# Edits to an antibody Fv modelled against XisI

Target, the XisI protein of an unclassified Alkalinema (possibly a single domain of it): MDRVNEYRTIIQRVMADYYQLYSRSRNPDLETLLLCDGSQDQYLLMRLGWDGDRRVNRNVIHLRLRDGKVWVEEDWTEQGVATDLLAAGVEREAIVLGFQPPHVREFTEFAAV

Starting Fv, numbered sequentially along its heavy (H:) and light (L:) chains: VH: QVQLQESGPGLVAPSQSLSITCTVSGFLLILHAVNWVRQPPGKGLEWLGMIASTGDTIYNSALKSRLSISKDNSKSQVFLKMNSLHTDDTARYYCARGTPFGLAYWGQGTTVTVSS VL: DIVLTQSPASLSASVGETVTITCRASGNIGDELAWYQQKQGKSPQLLVYYADDLADGVPSRFSGSGSGTQYSLKINSLQPDDFGSYYCQHHDYPKTFGGGTKLEIK

Modelled complex:
Amino acid sequence: MDRVNEYRTIIQRVMADYYQLYSRSRNPDLETLLLCDGSQDQYLLMRLGWDGDRRVNRNVIHLRLRDGKVWVEEDWTEQGVATDLLAAGVEREAIVLGFQPPHVREFTEFAAV
Amino acid sequence: QVQLQESGPGLVAPSQSLSITCTVSGFLLILHAVNWVRQPPGKGLEWLGMIASTGDTIYNSALKSRLSISKDNSKSQVFLKMNSLHTDDTARYYCARGTPFGLAYWGQGTTVTVSS
Amino acid sequence: DIVLTQSPASLSASVGETVTITCRASGNIGDELAWYQQKQGKSPQLLVYYADDLADGVPSRFSGSGSGTQYSLKINSLQPDDFGSYYCQHHDYPKTFGGGTKLEIK
């Protein structure tokens, strides 16, 4: 069974669930964008717009599929998207916390690369 | 079980700096965001800021020039520093962990008194 | 930043009464509003999220409503355990709280 294709499906589901959650907002000044590029395996959830006078232009989640593993590159969620990936069936050994320096990753329960 | 516990100095003089430590257990700090909230005596709640799982921060805009939030994932500790204290900074200080639905997990808070 | 204005600031009521607390936002917050209860000497507890969804374990006599800039928390048939302070909060970053409503026994 191709694990990479399974991970891609899981990423798409997790990101779609977050898109639905953020799309519950009926704030006309904010837009939620889900950007999925399967050719480069880049998955972005963005909030764009204005909060009063404050510019909002933020990648809430940035996931990528790289070398057979799920990389978490950016995460502004309250409970951490890696938690959602684990619950959806991605093994700890297949998750890389890409927002951490490489030398720190080896002291986590997650993959270093 | 998710637990957060604040530890602070108790009494601090005006113009000095405040440092408070939030020690967490029951979750991995590297995976979760942590928020800081304060409550002056007899008054309401005021959000101070957050540190994301990534280490990036957002601060209350009125206070951001005086605030610093950092963490040590390996020690399960989040740190709040506030400079240039006023007596108006006297409050109970909380750390809290959110869910997509709201701030669901709170510490018991620690009282800091700023007095000359 | 969004400013939340709660009213009333304080309210006296008897057990068995129904009360309503309001929260007005300085701009449209798209139902991204939470309510918290804080009993004296305790940490806040989440009651309502997304304006009208009850948090787990919250009795059905609590209900939230509203949209846009106007939101309300209604407490039917007040119980002794309901007295305390209530805060609305804009559930996005930066987070902001309303000024609070103190609910006291009449």
């Amino acid at each position: 069974m191709d694990r990479v294709n399974e991970y891609r499906t899981i990423i798409q589901r997790v990101m779609a669930d977050y898109y639905q959650l953020y799309s519950r907002s009926r704030n006309p000044d904010l837009e939620t964008l889900l950007l999925c590029d399967g050719s480069q395996d880049q998955y972005l959830l963005m909030r764009l717009g204005w909060d009063g006078d404050r510019r909002v232009n933020r990648n809430v989640i940035h996931l990528r599929l790289r070398d057979g593993k799920v990389w978490v590159e950016e995460d502004w969620t309250e409970q951490g998207v890696a938690t959602d990936l684990l619950a959806a069936g991605v093994e700890r050994e297949a998750i890389v916390l890409g927002f951490q320096p490489p030398h720190v990753r080896e002291f986590t329960e997650f993959a270093a690369v | 079980q998710v637990q957060l516990q604040e530890s602070g100095p108790g009494l601090v003089a005006p113009s000095q700096s405040l440092s408070i430590t939030c020690t967490v257990s029951g979750f991995l700090l590297i995976l979760h965001a942590v928020n800081w909230v304060r409550q002056p005596p007899g008054k309401g709640l005021e959000w101070l800021g957050m540190i994301a799982s990534t280490g990036d921060t957002i601060y209350n805009s009125a206070l951001k020039s005086r605030l610093s939030i950092s963490k040590d994932n390996s020690k399960s500790q989040v740190f709040l520093k506030m400079n240039s204290l006023h007596t108006d900074d006297t409050a109970r200080y909380y750390c809290a962990r959110g869910t997509p639905f709201g701030l669901a997990y709170w510490g018991q808070g620690t009282t800091v008194t700023v007095s000359s | 930043d969004i400013v939340l204005t709660q009213s009333p600031a304080s309210l006296s009521a008897s057990v068995g009464e129904t009360v309503t607390i309001t929260c007005r936002a300085s701009g449209n917050i798209g139902d991204e509003l939470a309510w918290y209860q804080q009993k004296q000497g305790k940490s806040p507890q989440l009651l309502v999220y997304y304006a009208d969804d009850l948090a787990d374990g919250v009795p059905s006599r609590f209900s939230g409503s509203g949209s846009g800039t106007q939101y309300s928390l209604k407490i039917n048939s007040l119980q002794p355990d309901d007295f305390g302070s209530y805060y609305c909060q804009h559930h996005d970053y930066p987070k902001t709280f309303g000024g609070g409503t103190k609910l006291e026994i009449k």

All structures and binding effects here are a prediction model's presumably reasonable guesses, and none was measured.

## Step 1. H:leucine 28 to isoleucine and H:serine 53 to glycine

Changing H:leucine 28 to isoleucine and H:serine 53 to glycine left the design about level by the score. In CDR-H1, H:Leu28 had grazed target Arg92 and Phe110, whereas isoleucine reached only Arg92. In CDR-H2, H:Ser53 had lain at the edge of target Asp75 and Phe99, and glycine was similarly loose against Phe99 and Gln100. Nearby, H:Leu31 gained packing against target Ala82, while H:Ala52 lost its packing against Trp76. Such marginal contacts probably left little at stake, and the starting sequence remained the working design.

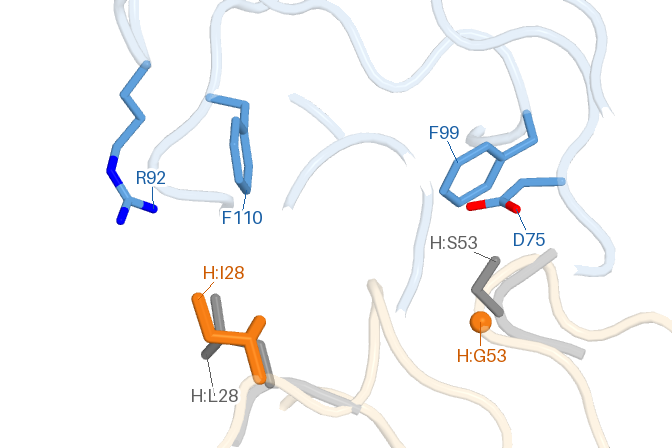
H:Leu28 to isoleucine and H:Ser53 to glycine beside target Asp75, Arg92, Phe99 and Phe110, with old side chains gray, new ones orange and target residues blue. Dashes in these pictures mark polar contacts in a single prediction; some don't hold up in repeat predictions, and the text doesn't count them.

## Step 2. L:tyrosine 50 to arginine

With L:tyrosine 50 changed to arginine, the Fv was about as likely to bind, by the model. This CDR-L2 tyrosine had rested against target Leu21 and Arg24 and hydrogen-bonded to the Leu21 backbone. Arginine gave up those contacts and placed a positive charge near Arg24. The L:Asp53 salt bridge to Arg24 and the backbone bond from L:Gly30 to target Arg26 also disappeared, although L:Asp31 now packed against Arg24. The contacts do not explain why these losses cost so little. The edit was not kept.

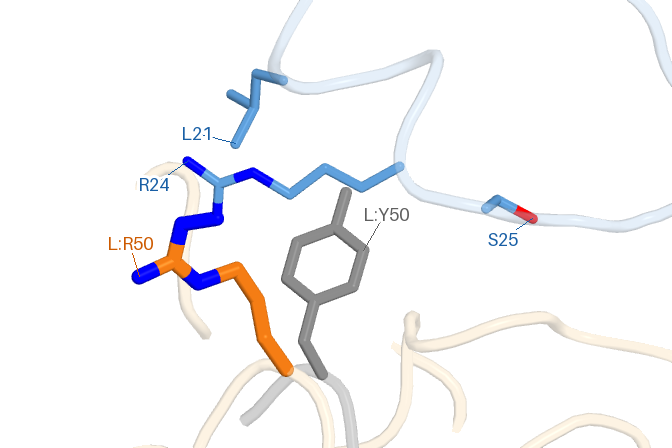
L:Tyr50 to arginine, with target Leu21, Arg24 and Ser25.

## Step 3. H:histidine 32 to lysine and H:asparagine 35 to histidine

The edits H:histidine 32 to lysine and H:asparagine 35 to histidine produced a better predicted binder. Like the histidine before it, H:Lys32 in CDR-H1 lay against target Gln79 and hydrogen-bonded to its backbone, but the long, flexible side chain also reached Thr83 with a hydrogen bond. H:His35 preserved the asparagine's bond to target Glu78, while L:Tyr93 stopped packing against that glutamate. The added reach to Thr83 may have helped, but neither edit was tested alone. Both entered the working design.

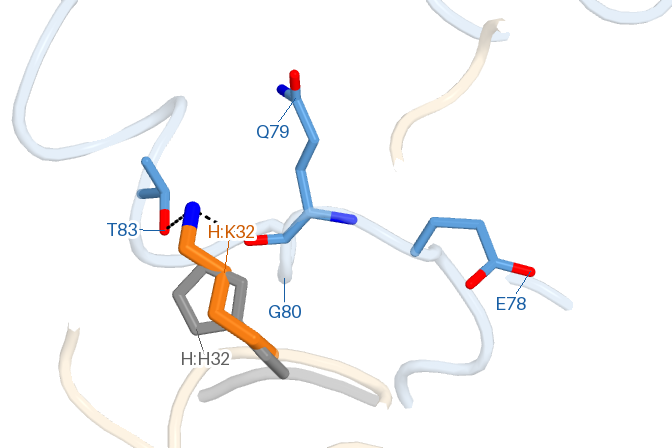
H:His32 to lysine, with target Glu78, Gln79, Gly80 and Thr83.

## Step 4. H:alanine 33 to aspartate and L:aspartate 53 to phenylalanine

Combining H:alanine 33 to aspartate with L:aspartate 53 to phenylalanine gave a design far inferior by the score. H:Ala33 in CDR-H1 had sat against target Glu78, their backbones joined by a hydrogen bond. Aspartate lost that bond and brought its negative charge close to the glutamate's. In CDR-L2, phenylalanine replaced the salt bridge to target Arg24 with simple packing. Backbone bonds appeared from H:Ser53 to target Gln100 and from L:Gly30 to Ser25, but H:Lys32 released Thr83 and H:Thr54 left Asp75. Because the Arg24 bridge had been lost harmlessly in step 2, repulsion at Glu78 seemed the likelier cause. Both edits were discarded.

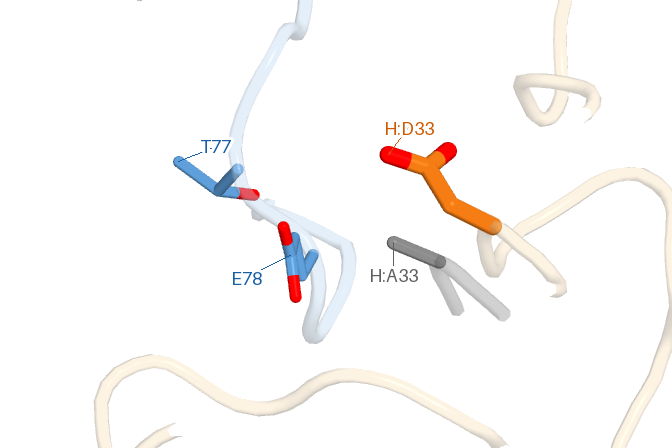
H:Ala33 to aspartate, with target Thr77 and Glu78.

## Step 5. L:tyrosine 50 to phenylalanine

The edit L:tyrosine 50 to phenylalanine made no clear difference by the score. Removing the hydroxyl removed the hydrogen bond to the target Leu21 backbone, while the ring stayed against Leu21 and Arg24. Together with step 2, this suggested that the bond contributed little, perhaps because water could satisfy the same backbone group. The working design retained tyrosine.

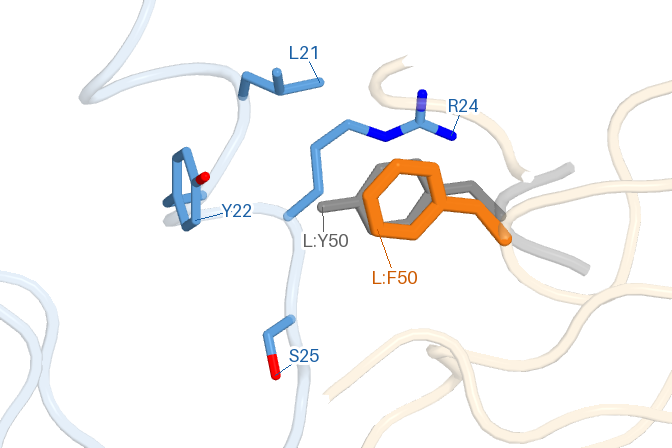
L:Tyr50 to phenylalanine, with target Leu21, Tyr22, Arg24 and Ser25.

## Step 6. L:glycine 30 to asparagine and L:glutamate 32 to threonine

After the CDR-L1 edits L:glycine 30 to asparagine and L:glutamate 32 to threonine, the Fv was much less likely to bind, by the model. The glycine had formed a backbone-to-backbone hydrogen bond with target Arg26, which asparagine merely leaned against. The glutamate had hydrogen-bonded to target Ser25 and formed a salt bridge with Arg47. Threonine, shorter and uncharged, kept only the packing against Ser25. L:Tyr50 also lost its bond to target Leu21. Removing an acid from this arginine-rich surface plausibly hurt, as might adding a side chain at the glycine, but the effects could not be separated. Neither edit was retained.

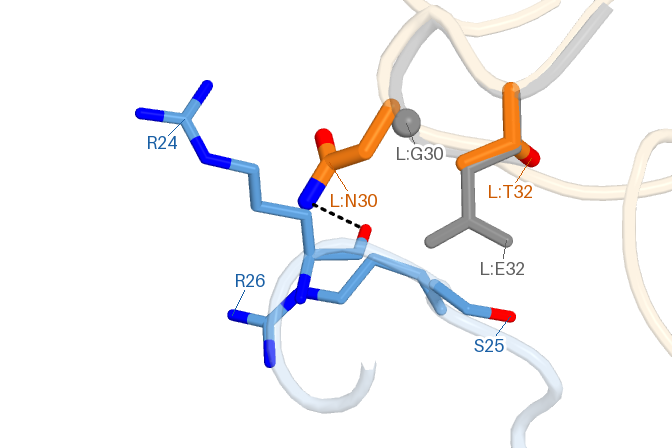
L:Gly30 to asparagine and L:Glu32 to threonine near target Arg24, Ser25 and Arg26, with the old binder superimposed on the new pose.

## Step 7. H:alanine 33 to asparagine

Changing H:alanine 33 to asparagine yielded a poorer predicted binder. Asparagine kept the packing and backbone bond with target Glu78 and added hydrogen bonds to Glu78 and the Thr77 backbone. Only the H:Thr54 packing against target Asp75 was lost, so the contacts did not readily account for the decline. One inference, consistent with the aspartate in step 4, was that a larger polar group fitted this spot poorly and did not repay the cost of shedding its water. Alanine stayed in the working design.

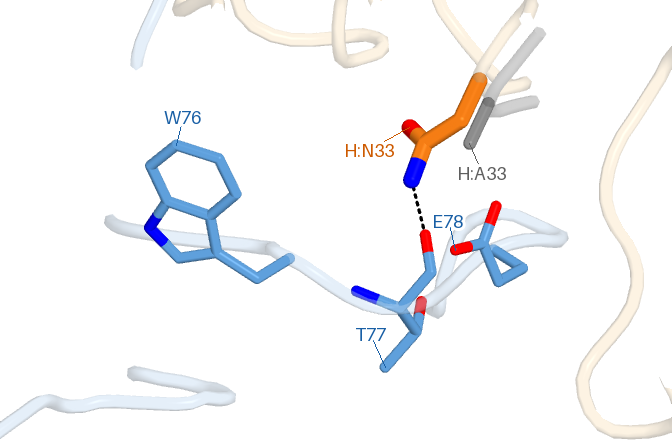
H:Ala33 to asparagine, with target Trp76, Thr77 and Glu78.

## Step 8. H:leucine 31 to phenylalanine and L:aspartate 53 to serine

A variant carrying H:leucine 31 to phenylalanine and L:aspartate 53 to serine was inferior by the score. In CDR-H1, phenylalanine preserved the leucine's backbone bond to target Gly80 and its packing against Phe110, and it extended to Ala82. Its neighbour H:Lys32, however, lost the bond to target Thr83. On the light chain, serine only brushed target Arg24, where aspartate had formed a salt bridge. The bulkier ring may have disturbed its loop, or the missing charge may have mattered here. Both edits were dropped.

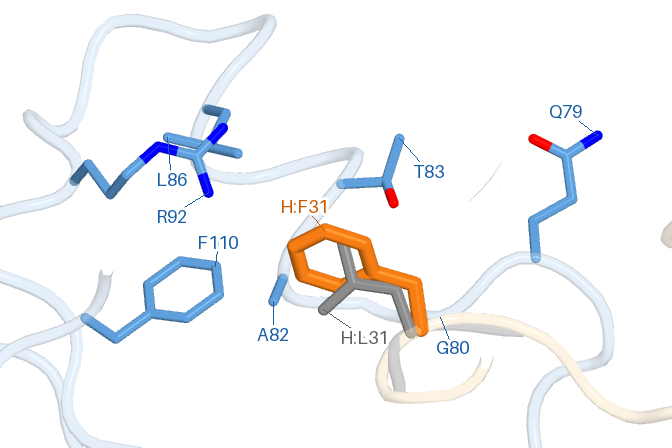
H:Leu31 to phenylalanine, with target Gly80, Ala82, Thr83 and Phe110 among the surrounding residues.

## Step 9. L:asparagine 28 to histidine and L:lysine 95 to histidine

The pair L:asparagine 28 to histidine and L:lysine 95 to histidine made the Fv less likely to bind, by the model. L:His28 in CDR-L1 lay against target Pro28, as asparagine had, and gained a backbone hydrogen bond to Asn27. In CDR-L3, L:Lys95 had formed a salt bridge with target Glu78, which the shorter, mostly neutral histidine scarcely reached. Losing that countercharge was the more plausible explanation, although it was not isolated. The working design was unchanged.

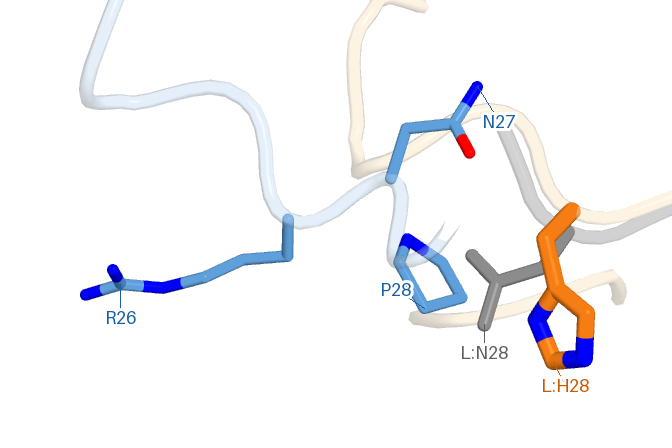
L:Asn28 to histidine, with target Arg26, Asn27 and Pro28.

## Step 10. H:serine 53 to alanine

The edit H:serine 53 to alanine was superior by the score. Serine had made only glancing contact with target Asp75 and Phe99, and alanine did the same while also skimming Gln100. The other change, H:Asp56 approaching the like-charged target Glu74, looked unfavorable, so the contacts did not explain the gain. A methyl group may have suited the edge of Phe99 better than a hydroxyl, an advantage that the glycine of step 1 would have lacked. Alanine was carried forward.

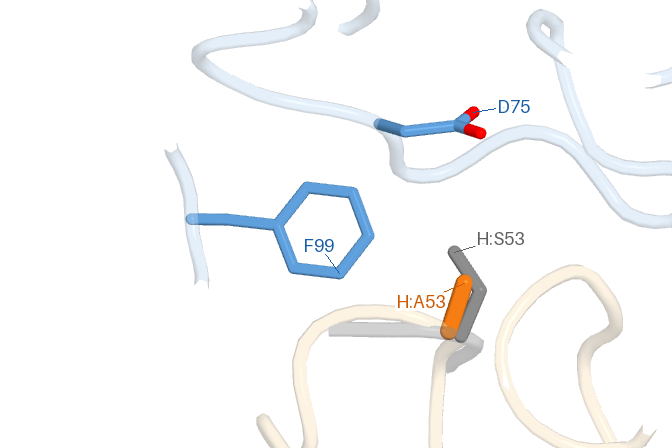
H:Ser53 to alanine, with target Asp75 and Phe99.

## Step 11. H:lysine 32 to serine and H:histidine 35 to asparagine

Changing H:lysine 32 to serine and returning H:histidine 35 to asparagine gave a better predicted binder. Serine kept the packing and backbone-directed bond at target Gln79 but no longer reached Thr83, and asparagine maintained the bond to Glu78. H:Arg97 in CDR-H3 now packed against target Gln79 and bonded to its backbone, while L:Tyr93 regained its packing against Glu78. H:Ile30 and H:Thr54 lost their packing against target Gln100 and Asp75, respectively. The smaller serine may have made room for H:Arg97, and the Thr83 bond appeared dispensable. Both edits joined the working design.

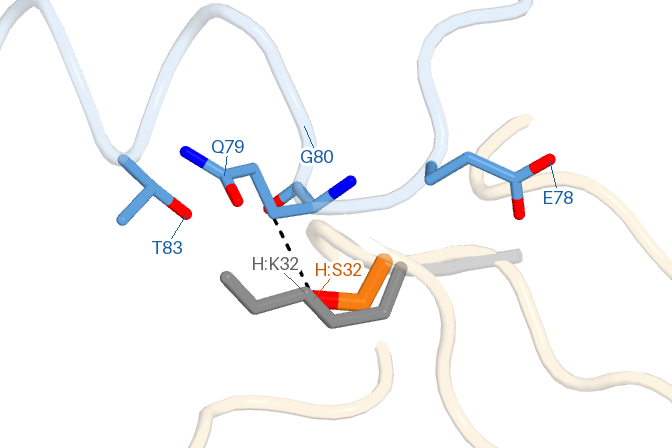
H:Lys32 to serine, with target Glu78, Gln79, Gly80 and Thr83.

## Step 12. H:glycine 98 to glutamate

With H:glycine 98 changed to glutamate, the design was far less likely to bind, by the model. This CDR-H3 glycine had been only just in contact with target Glu78 and Gln79. The variant could not be placed on the target with confidence, so its contacts could not be interpreted. A long acidic side chain here would presumably have both crowded and repelled Glu78. Glycine was retained.

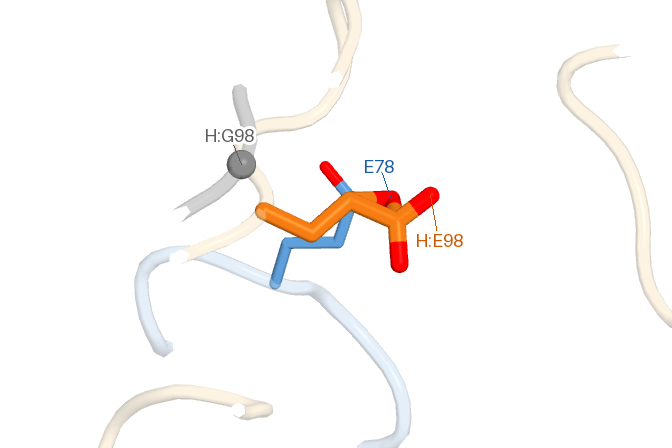
H:Gly98 to glutamate, with target Glu78.

## Step 13. L:histidine 91 to tyrosine

The edit L:histidine 91 to tyrosine gave a comparable predicted binder. Either ring at this CDR-L3 position made only faint contact with target Glu78, and the sole loss was the packing of L:Tyr93 against that residue. The position seemed to tolerate an aromatic exchange without benefiting from it, and histidine remained in the working design.

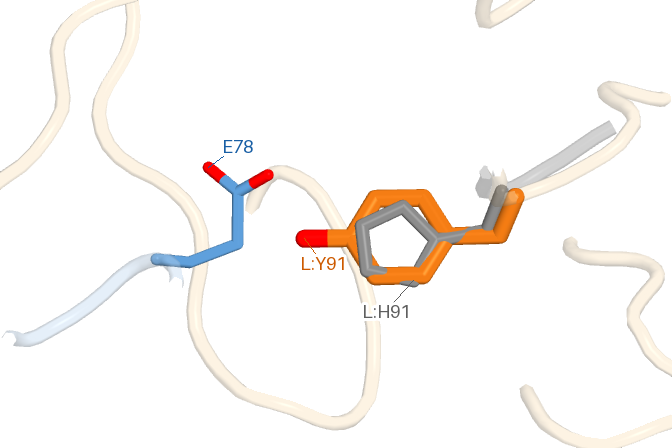
L:His91 to tyrosine, with target Glu78.

## Step 14. H:serine 32 to lysine and H:glycine 98 to alanine

Together, H:serine 32 to lysine and H:glycine 98 to alanine were greatly inferior by the score. Lysine kept the contacts with target Gln79 and recovered the bond to Thr83, while the new methyl of H:Ala98 pressed against Glu78. H:Ile30 regained target Gln100, but H:Asn35 lost its bond to Glu78, H:Arg97 lost its bond to Gln79, and H:Leu31 left Ala82. Lysine had been accommodated earlier, albeit alongside H:His35, whereas both replacements of H:Gly98 accompanied large declines. This suggested, without proving, that even a methyl crowded Glu78. Neither edit was kept.

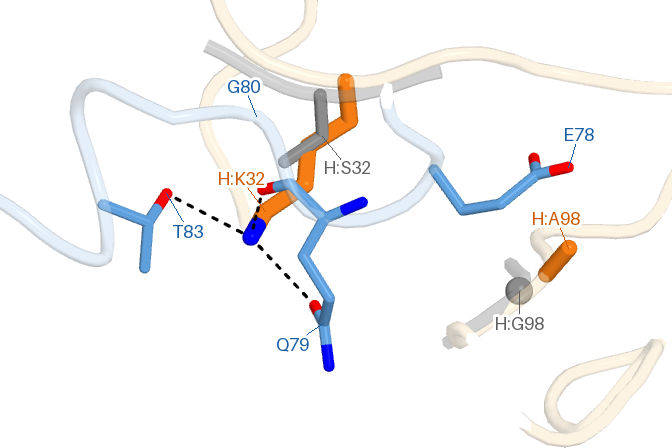
H:Ser32 to lysine and H:Gly98 to alanine, with target Glu78, Gln79, Gly80 and Thr83.

## Step 15. L:glycine 30 to serine and L:tyrosine 50 to isoleucine

A poorer predicted binder resulted from L:glycine 30 to serine with L:tyrosine 50 to isoleucine. Serine exchanged the glycine's backbone-to-backbone bond with target Arg26 for bonds to the Arg24 and Arg26 backbones, and it packed against Ser25. The tyrosine, which by then lay against target Arg24 and Ser25 and bonded to the Ser25 backbone, gave way to an isoleucine packing only against Arg24. L:Asn28 lost its bond to target Asn27 and L:Asp53 its bridge to Arg24, while H:Ile30 gained packing against Gln100. Given steps 2, 5 and 6, replacing the glycine was the stronger suspect, although the branched isoleucine could have contributed. Both edits were discarded.

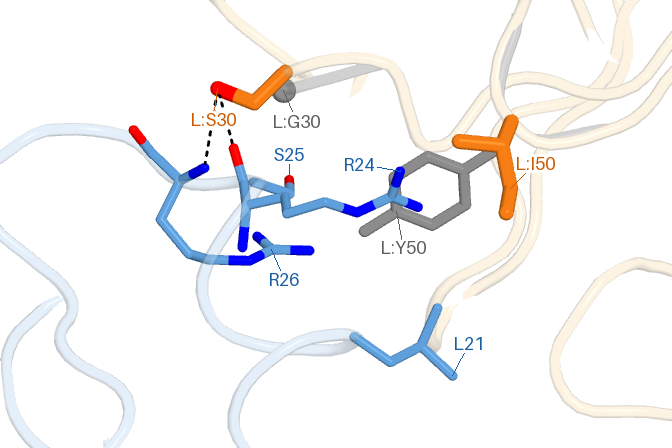
L:Gly30 to serine and L:Tyr50 to isoleucine near target Leu21, Arg24, Ser25 and Arg26, with the old binder superimposed on the new pose.

## Final design

The working design from step 11 was the best overall, a far better predicted binder than the start, with a confidently modelled interface. Its only net edits were H:histidine 32 to serine and H:serine 53 to alanine.

Final sequence: VH: QVQLQESGPGLVAPSQSLSITCTVSGFLLILSAVNWVRQPPGKGLEWLGMIAATGDTIYNSALKSRLSISKDNSKSQVFLKMNSLHTDDTARYYCARGTPFGLAYWGQGTTVTVSS VL: DIVLTQSPASLSASVGETVTITCRASGNIGDELAWYQQKQGKSPQLLVYYADDLADGVPSRFSGSGSGTQYSLKINSLQPDDFGSYYCQHHDYPKTFGGGTKLEIK

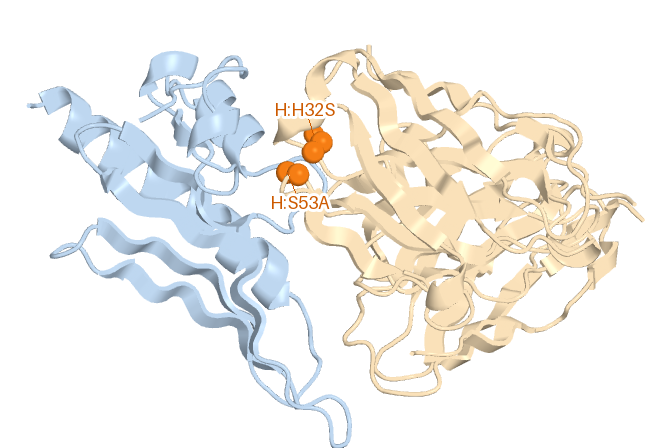
The final complex, with the target pale blue, the binder pale orange and side chains that differ from the start shown as orange spheres.

## What the predictions favored

The modelled interface centred on target Glu78 and Gln79. The predictions favored hydrogen-bonding partners at H:Asn35 and L:Tyr93 and a positive charge at L:Lys95 for Glu78, with a small polar H:Ser32 and H:Arg97 engaging Gln79. Beside these, they favored minimal side chains, H:Ala33 and H:Gly98. Added bulk there, and especially negative charge, appeared to be the main thing to avoid.

Nonpolar side chains covered the neighbouring surface: H:Leu28, H:Ile30 and H:Leu31 on the patch formed by target Ala82, Leu97 and Phe110, and H:Met50, H:Ala52 and H:Ile58 on Trp76. Alanine was preferred to serine at H:53, near target Phe99.

On the light chain, L:Asp31, L:Glu32, L:Asp53 and L:Asp92 paired with target Arg26, Arg47, Arg24 and Arg58, respectively. Evidence from paired edits favored keeping L:Glu32 acidic and L:Gly30 free of a side chain, whereas L:Tyr50 and L:His91 tolerated some substitution. Overall, the predictions favored complementary charges and an uncrowded fit around Glu78 over extra hydrogen bonds from larger side chains.